# Tuning a nanobody against a Terrimonas ferruginea iron chaperone

The target was an iron chaperone from Terrimonas ferruginea.

Target sequence: MAFTSIDAYIASCAAEHKEGLEQMRQIIRKAAPGAEEVISYAMPTFRLNDRNLIHFAANKNHIGLYPGPGVIEEFAAETTAYNGSKGSIHFPYDKALPKTLITRMVKAGIRRNEERAAKRAKK

Starting nanobody, numbered sequentially: QVQLQESGGGLVQAGGSLRLSCAASGSVSSFYSAGWYRQAPGKEREFVAAIYDDGDTYYADSVKGRFTISRDNAKNTVYLQMNSLKPEDTAVYYCAVLGRRSMRRSYWGQGTQVTVSS

Predicted structure:
């Protein structure tokens, strides 16, 4: 089954995880207020300039945030306290989300998105 | 509809200063973010500086300490003060804005040329 909206996605999640997922959505929404909310790669996704900006997902024990590999690398020193992968950072459900850190990562994603926007207007 | 016009570019000697302006007109009454990007011939467009509606500013490492971004909300204008200019700052400088209610796209100006001679 593919969800058609972030609302439907969150509604399908375990009741105890919904508040954290909605908080993540709201942090990103505030940091990227013009971004379109969609489902992409079966995940909640924000888009800007006709490209994916950032994703998040409900995993068993954490919220996964997918801000893009360049953003992950830019914030490597500031995210050492979190588990993750080359493409993701993991936020446990039982810990408060670091609003300032997430906001800074979204803003970095916006800047990288803006750099790439010129490629679509080649010439 | 938002229209952006950059100004303030030109030719300047290394070590000199320029102040770029980006005036917005049209339906956007305020910016969520505004930024300057630059593109030298044969290179990819790169980030220079950004300012957000909460007052946060960000700079590329290559311009920190030399460039200052600011905004005048009453005039819907964003400025880039560029001091201690170097030949490697030579590029077309573009203003980009993201409005609070912009649907999915940033708005861009046409660019203003900055040329720094040695």
């Amino acid at each position: 089954m593919a969800f058609t909206s972030i609302d439907a996605y969150i509604a399908s999640c375990a009741a105890e995880h919904k508040e954290g997922l909605e908080q993540m959505r709201q942090i990103i929404r505030k940091a990227a207020p013009g971004a379109e909310e969609v489902i992409s790669y079966a995940m909640p996704t924000f888009r800007l300039n006709d490209r994916n900006l950032i994703h998040f997902a409900a995993n068993k024990n954490h919220i996964g945030l997918y801000p893009g590999p360049g953003v992950i690398e830019e914030f490597a020193a500031e995210t050492t306290a979190y588990n993750g992968s080359k493409g993701s950072i993991h936020f446990p459900y039982d810990k408060a989300l670091p609003k300032t850190l997430i906001t800074r990562m979204v803003k970095a994603g916006i800047r990288r998105n803006e750099e790439r926007a010129a490629k679509r207007a080649k010439k | 509809q938002v229209q952006l016009q950059e100004s303030g570019g030109g030719l300047v000697q290394a070590g000199g200063s320029l102040r770029l302006s980006c005036a917005a007109s049209g339906s956007v009454s305020s910016f969520y973010s505004a930024g300057w990007y630059r593109q030298a011939p044969g290179k990819e467009r790169e980030f220079v500086a950004a300012i957000y509606d909460d007052g946060d500013t960000y700079y590329a490492d290559s311009v920190k300490g030399r460039f200052t971004i600011s905004r005048d909300n009453a005039k819907n204008t964003v400025y880039l003060q560029m001091n201690s200019l170097k030949p490697e700052d030579t590029a077309v400088y573009y203003c980009a804005v993201l409005g609070r209610r912009s649907m999915r796209r940033s708005y861009w100006g046409q660019g203003t040329q900055v040329t720094v001679s040695s």

All structures and binding effects described here were computed rather than measured.

## 1. Y32M/R104V

The starting nanobody served as the first template. Its Y32, in CDR1, hydrogen-bonded to the backbone of target A31 and rested on P33. Its R104, in CDR3, formed a salt bridge with target E36 and a backbone hydrogen bond with N49.

The prediction classed Y32M/R104V as strongly affinity-reducing. No reliable binding pose emerged. Methionine lacks tyrosine's hydroxyl and valine lacks arginine's charge, so either loss could have been responsible.

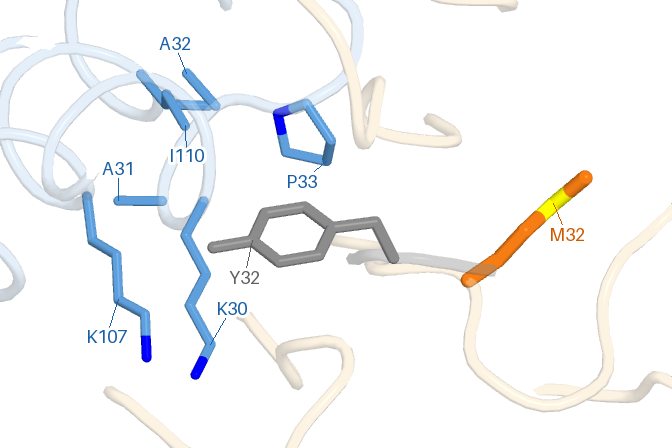
Y32M overlaid on the template's pose near target A31 and P33, with the old side chain gray, the new one orange and target residues blue. Throughout, dashed lines are the polar contacts of just the one model drawn; the discussion ignores those that don't recur across predictions.

## 2. S106A

S106, in CDR3, hydrogen-bonded to target N49 and E114, and also reached N49 through its backbone.

With S106A applied, predicted binding was greatly reduced, and the nanobody could not be placed with confidence. Alanine removes only the hydroxyl, suggesting that this template depended on that group's hydrogen bonds.

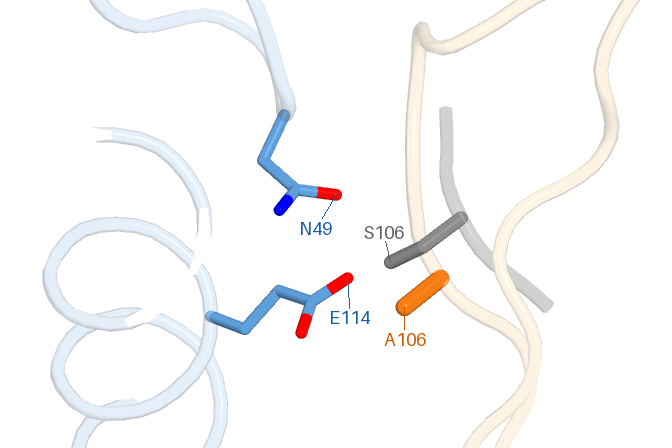
S106A beside target N49 and E114.

## 3. Y52N/Y58F

Both CDR2 tyrosines lay against target K107. Y52 also hydrogen-bonded to that lysine's backbone, while Y58 touched target R111.

Judged against the template, Y52N/Y58F gave much weaker modelled binding, with no dependable pose. Shortening residue 52 was chemically the more drastic change, but its effect could not be separated from its partner's.

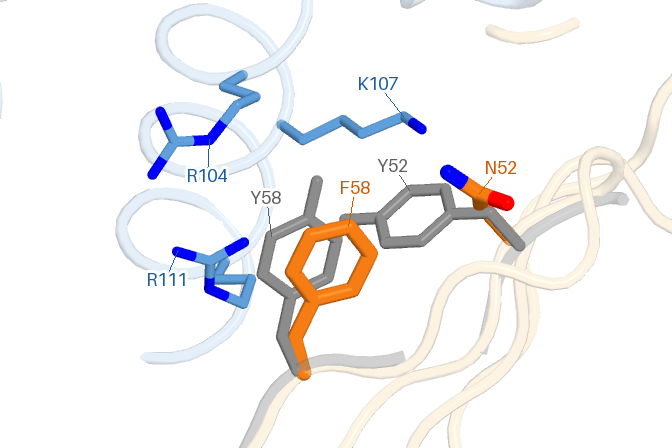
Y52N/Y58F overlaid on the template's pose near target R104, K107 and R111.

## 4. S106R

Arginine replaced the small CDR3 serine that linked target N49 and E114.

This variant fell among those predicted to reduce affinity sharply, and its pose was unresolved. A positive charge might seem to suit E114, but the long side chain probably could not reproduce serine's close-range hydrogen bonds.

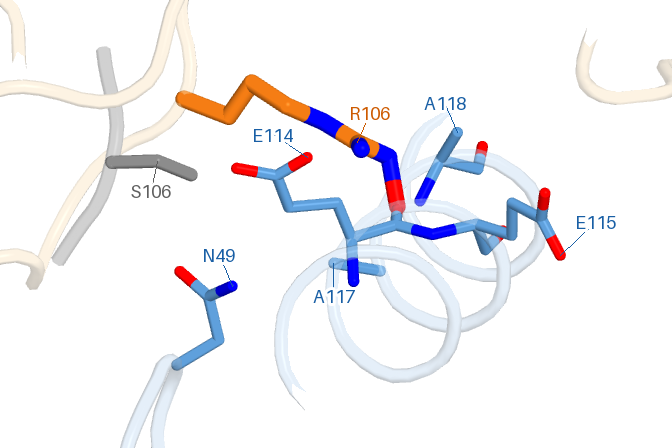
S106R with target N49, E114, E115 and A118.

## 5. Y58N/M103L

Binder Y58 leaned on target K107 and R111, whereas M103, in CDR3, only grazed target G34 and A35.

With both substitutions in place, binding was expected to be far weaker. No convincing complex was found. Asparagine may have offered too little surface to the long lysine and arginine side chains, although M103L could also have contributed.

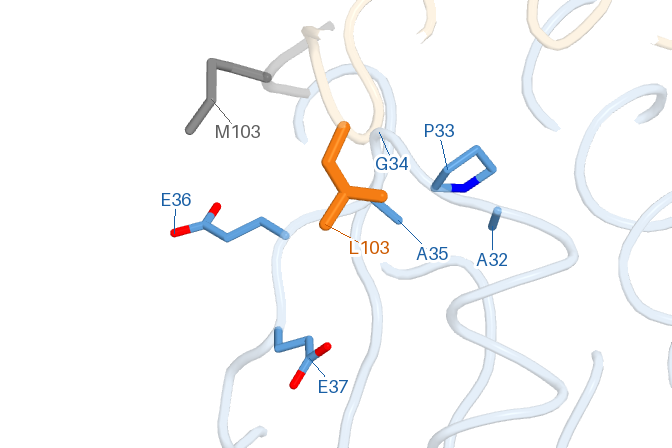
M103L overlaid on the template's pose near target P33, G34 and A35.

## 6. Y58H

Histidine, a smaller polar ring, replaced the CDR2 tyrosine lying against target K107 and R111.

Relative to the template, Y58H improved predicted binding and was carried forward. H58 both touched and hydrogen-bonded to R111, while binder Y52 traded its bond to the K107 backbone for one to R111. Unprotonated histidine can accept a hydrogen bond from arginine, which plausibly helped.

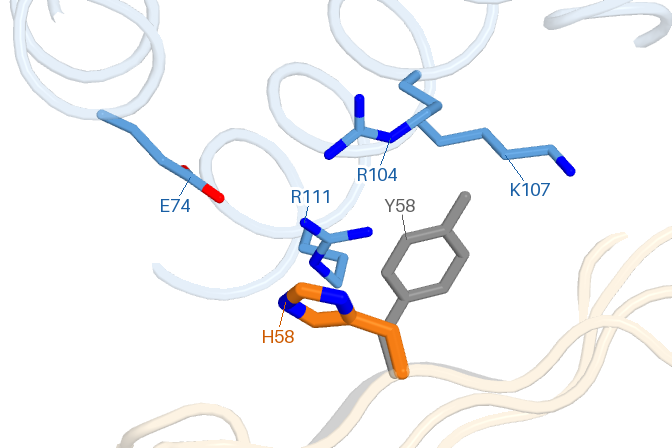
Y58H among target E74, R104, K107 and R111.

## 7. H58F/R100K

In the new template, H58 hydrogen-bonded to target R111, and R100, in CDR3, brushed target P33.

H58F/R100K was computed to be affinity-reducing. F58 lay against target K107 and R111 but could not keep the hydrogen bond. Binder Y52 also lost its bond to R111, and binder R105 its salt bridge to target D50. These losses may have outweighed new contacts from binder Y37 and S106 to target E114.

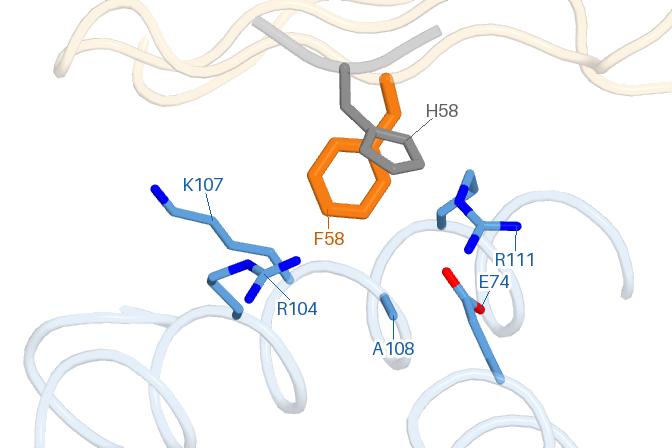
H58F near target K107, A108 and R111.

## 8. R100K/M103L

Both CDR3 residues sat at the edge of the interface, R100 skimming target P33 and M103 skimming G34, A35 and L48.

With R100K/M103L applied, modelled binding was reduced. The replacements kept the same faint contacts, so the contacts did not explain the decline.

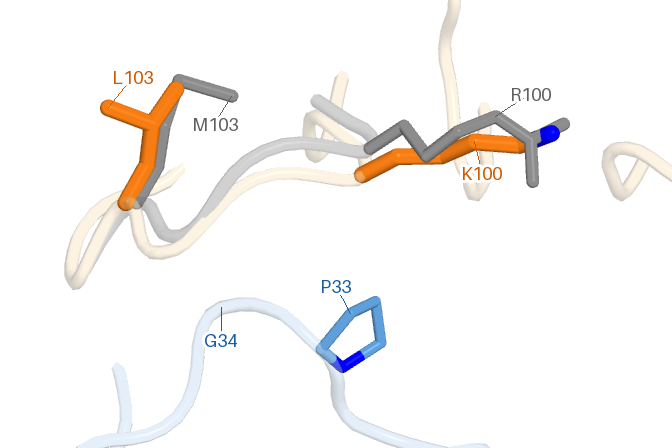
R100K/M103L beside target P33 and G34.

## 9. G99L/M103L

G99, in CDR3, had no consistent target contact, while M103 lightly touched target G34, A35 and L48.

Compared with the template, this pair diminished predicted binding. L99 just reached target P33, and L103 grazed only G34. Branched leucine may fit position 103 less well than flexible methionine, but M103L was never tested alone.

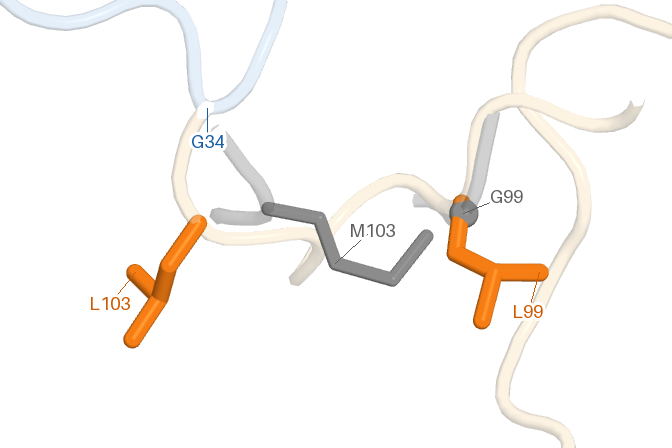
G99L/M103L near target G34.

## 10. S106A

Alanine again replaced the serine that had bonded to target N49 and E114, this time in the template carrying H58.

The computed verdict was a large loss of affinity, with no trustworthy pose. The hydroxyl apparently still mattered despite the change in CDR2.

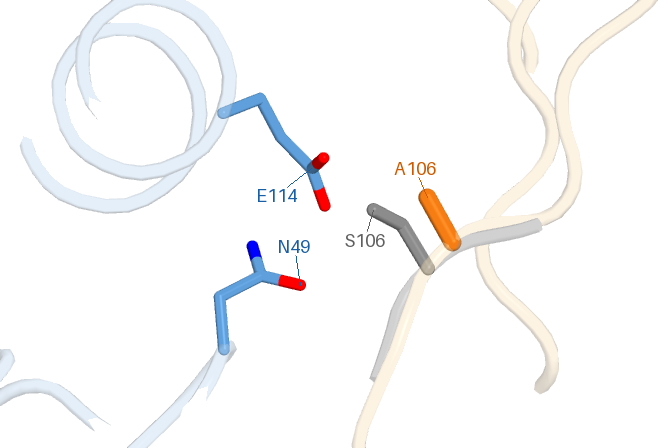
S106A next to target N49 and E114.

## 11. H58W/R104N

Binder H58 hydrogen-bonded to target R111, and binder R104 had paired with target E36 in the starting complex.

With H58W/R104N, binding was predicted to drop steeply, and the pose was uncertain. Tryptophan may have crowded its site, or neutral asparagine may have cost a useful salt bridge.

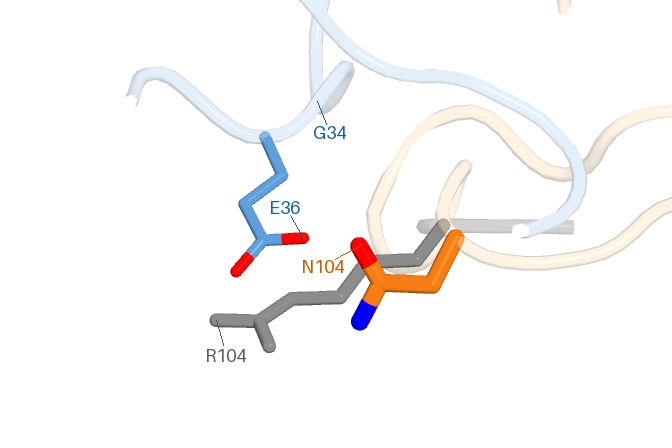
Binder R104N near target G34 and E36.

## 12. H58F/A96K

This variant replaced the histidine bonded to target R111, along with A96, a residue at the base of CDR3 with no lasting target contact.

Judged against the template, H58F/A96K conferred much stronger predicted binding and became the new template. The nanobody shifted, setting F58 against target F75, R104 and K107 and bringing K96 just within reach of target E114.

Binder Y32 gained contact with target I110, binder Y37 a hydrogen bond to target E115, and binder D56 a salt bridge to target R104. Some framework packing against target E114, A118 and K119 was lost.

Since H58F had fared worse alongside R100K, lysine's attraction to E114 may have encouraged a pose in which phenylalanine found an aromatic partner. Neither substitution was tested alone.

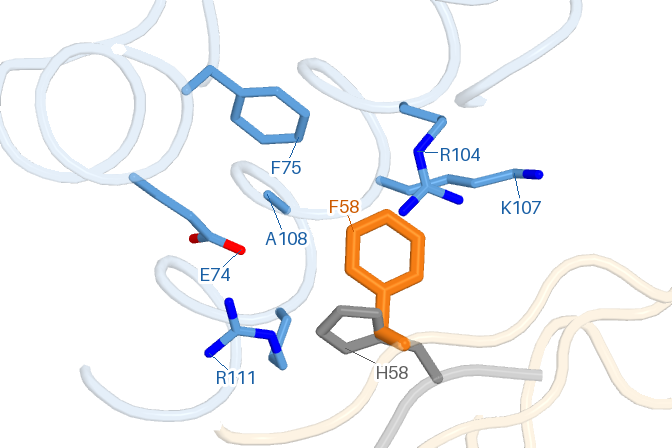
H58F among target F75, R104, K107 and R111.

## 13. R100K

In the shifted template, binder R100 still only brushed target P33.

The prediction classed R100K as affinity-neutral, and the template was kept. K100 made no consistent contact, suggesting that arginine's light touch contributed little.

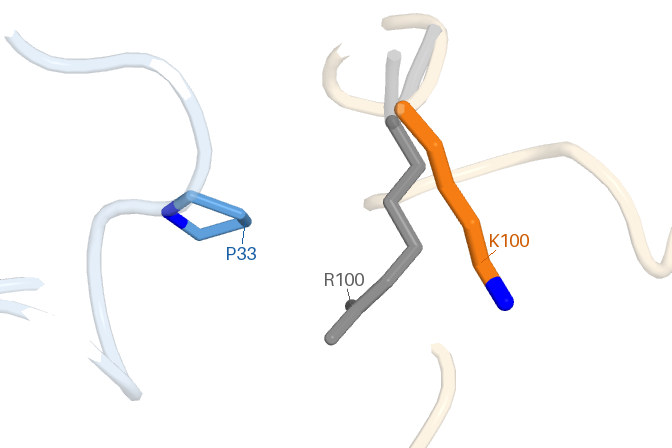
R100K near target P33.

## 14. R100K/R105K

Two CDR3 arginines became lysines. R100 grazed target P33, while R105 no longer had a steady partner.

With both applied, predicted binding was roughly maintained, and the template stayed unchanged. K100 skimmed P33 and K105 remained free, as might be expected of charge-preserving swaps at the periphery.

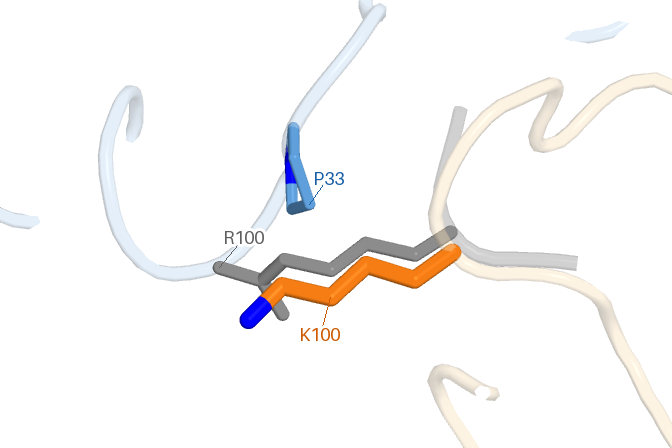
R100K beside target P33.

## 15. M103P

Once marginal, binder M103 now nestled against target P33, G34, L48 and I110.

Against the template, M103P greatly diminished modelled binding. The pose moved, and P103 held no steady contact. Proline probably could not reach this largely hydrophobic patch, and its rigid backbone may have reshaped CDR3.

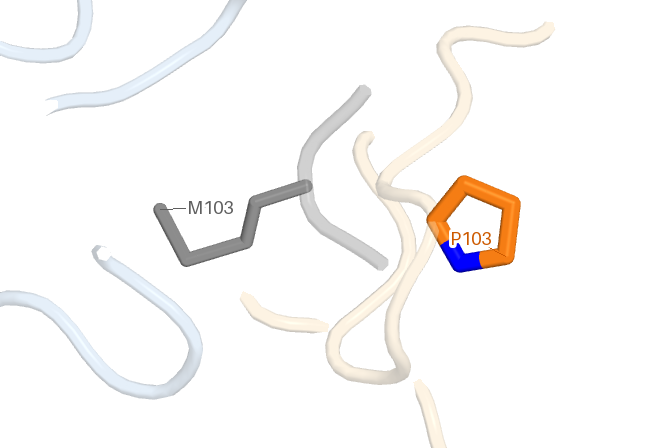
M103P with the earlier binder overlaid on the new pose and no target residue close enough to draw.

## 16. Y32M

Binder Y32 hydrogen-bonded to the backbone of target A31 and pressed against A31, P33 and I110.

On its own, Y32M was predicted to be strongly affinity-reducing, leaving no reliable pose. Hydrophobicity alone seemed insufficient here, since methionine supplies neither the flat ring nor the hydroxyl.

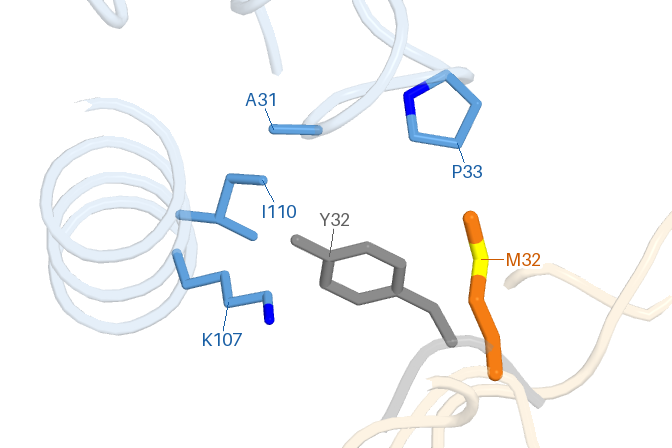
Y32M overlaid on the template's pose near target A31, P33 and I110.

## 17. G99L/S106A

Binder G99 had no regular target contact, and S106 now hydrogen-bonded only to target E114.

With G99L/S106A applied, predicted binding was enhanced, and both substitutions were kept. A106 rested against E114, while L99 found no steady partner.

Alanine had been very costly in earlier templates, but serine no longer bonded to target N49, and binder K96, which formed a salt bridge with E114 in this variant, may have made the hydroxyl dispensable. Leucine might also have restricted the loop's flexibility, so neither substitution could take sole credit.

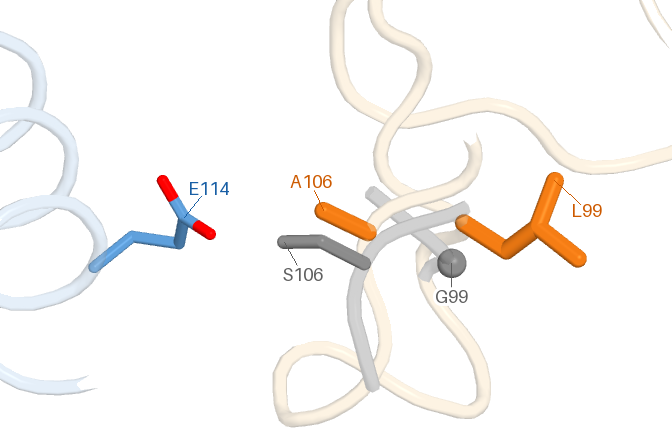
G99L/S106A with target E114.

## What the target wants from a binder

The best design carried Y58F/A96K/G99L/S106A and was predicted to bind far better than the starting nanobody, with a confidently modelled interface.

Final sequence: QVQLQESGGGLVQAGGSLRLSCAASGSVSSFYSAGWYRQAPGKEREFVAAIYDDGDTFYADSVKGRFTISRDNAKNTVYLQMNSLKPEDTAVYYCKVLLRRSMRRAYWGQGTQVTVSS

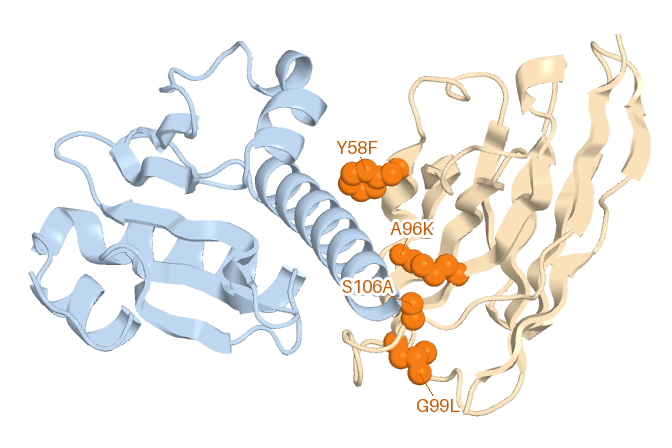
The final complex, with the target pale blue, the binder pale orange and side chains that differ from the start as orange spheres.

The predictions favor covering the target's hydrophobic patch at P33, L48 and I110 with tyrosine at binder position 32, which also bonds to the target A31 backbone, and a long, flexible methionine at 103. Across target F75, R104 and K107, they favor aromatic and acidic side chains: binder Y52 and F58 supplied packing, while D54 and D56, never varied, supplied salt bridges.

The target's acidic residues appear to suit positive partners, with binder K96 meeting target E114 and binder R104 meeting target D50. Binder L98 and A106 packed around E114, and framework Y37, E44 and F47 engaged target E115, K119 and R111, respectively.

Some preferences depended on the pose. The earlier arrangement favored histidine at binder position 58 and serine at 106, whereas phenylalanine and alanine there appeared in improved designs only alongside K96. Lysine was tolerated at binder positions 100 and 105 after the shift.

The predictions argue against Y32M, M103P and replacing S106 while it links target N49 and E114. Shrinking binder Y52 or removing the charge of binder R104 also looks risky, although those substitutions were tested only in pairs.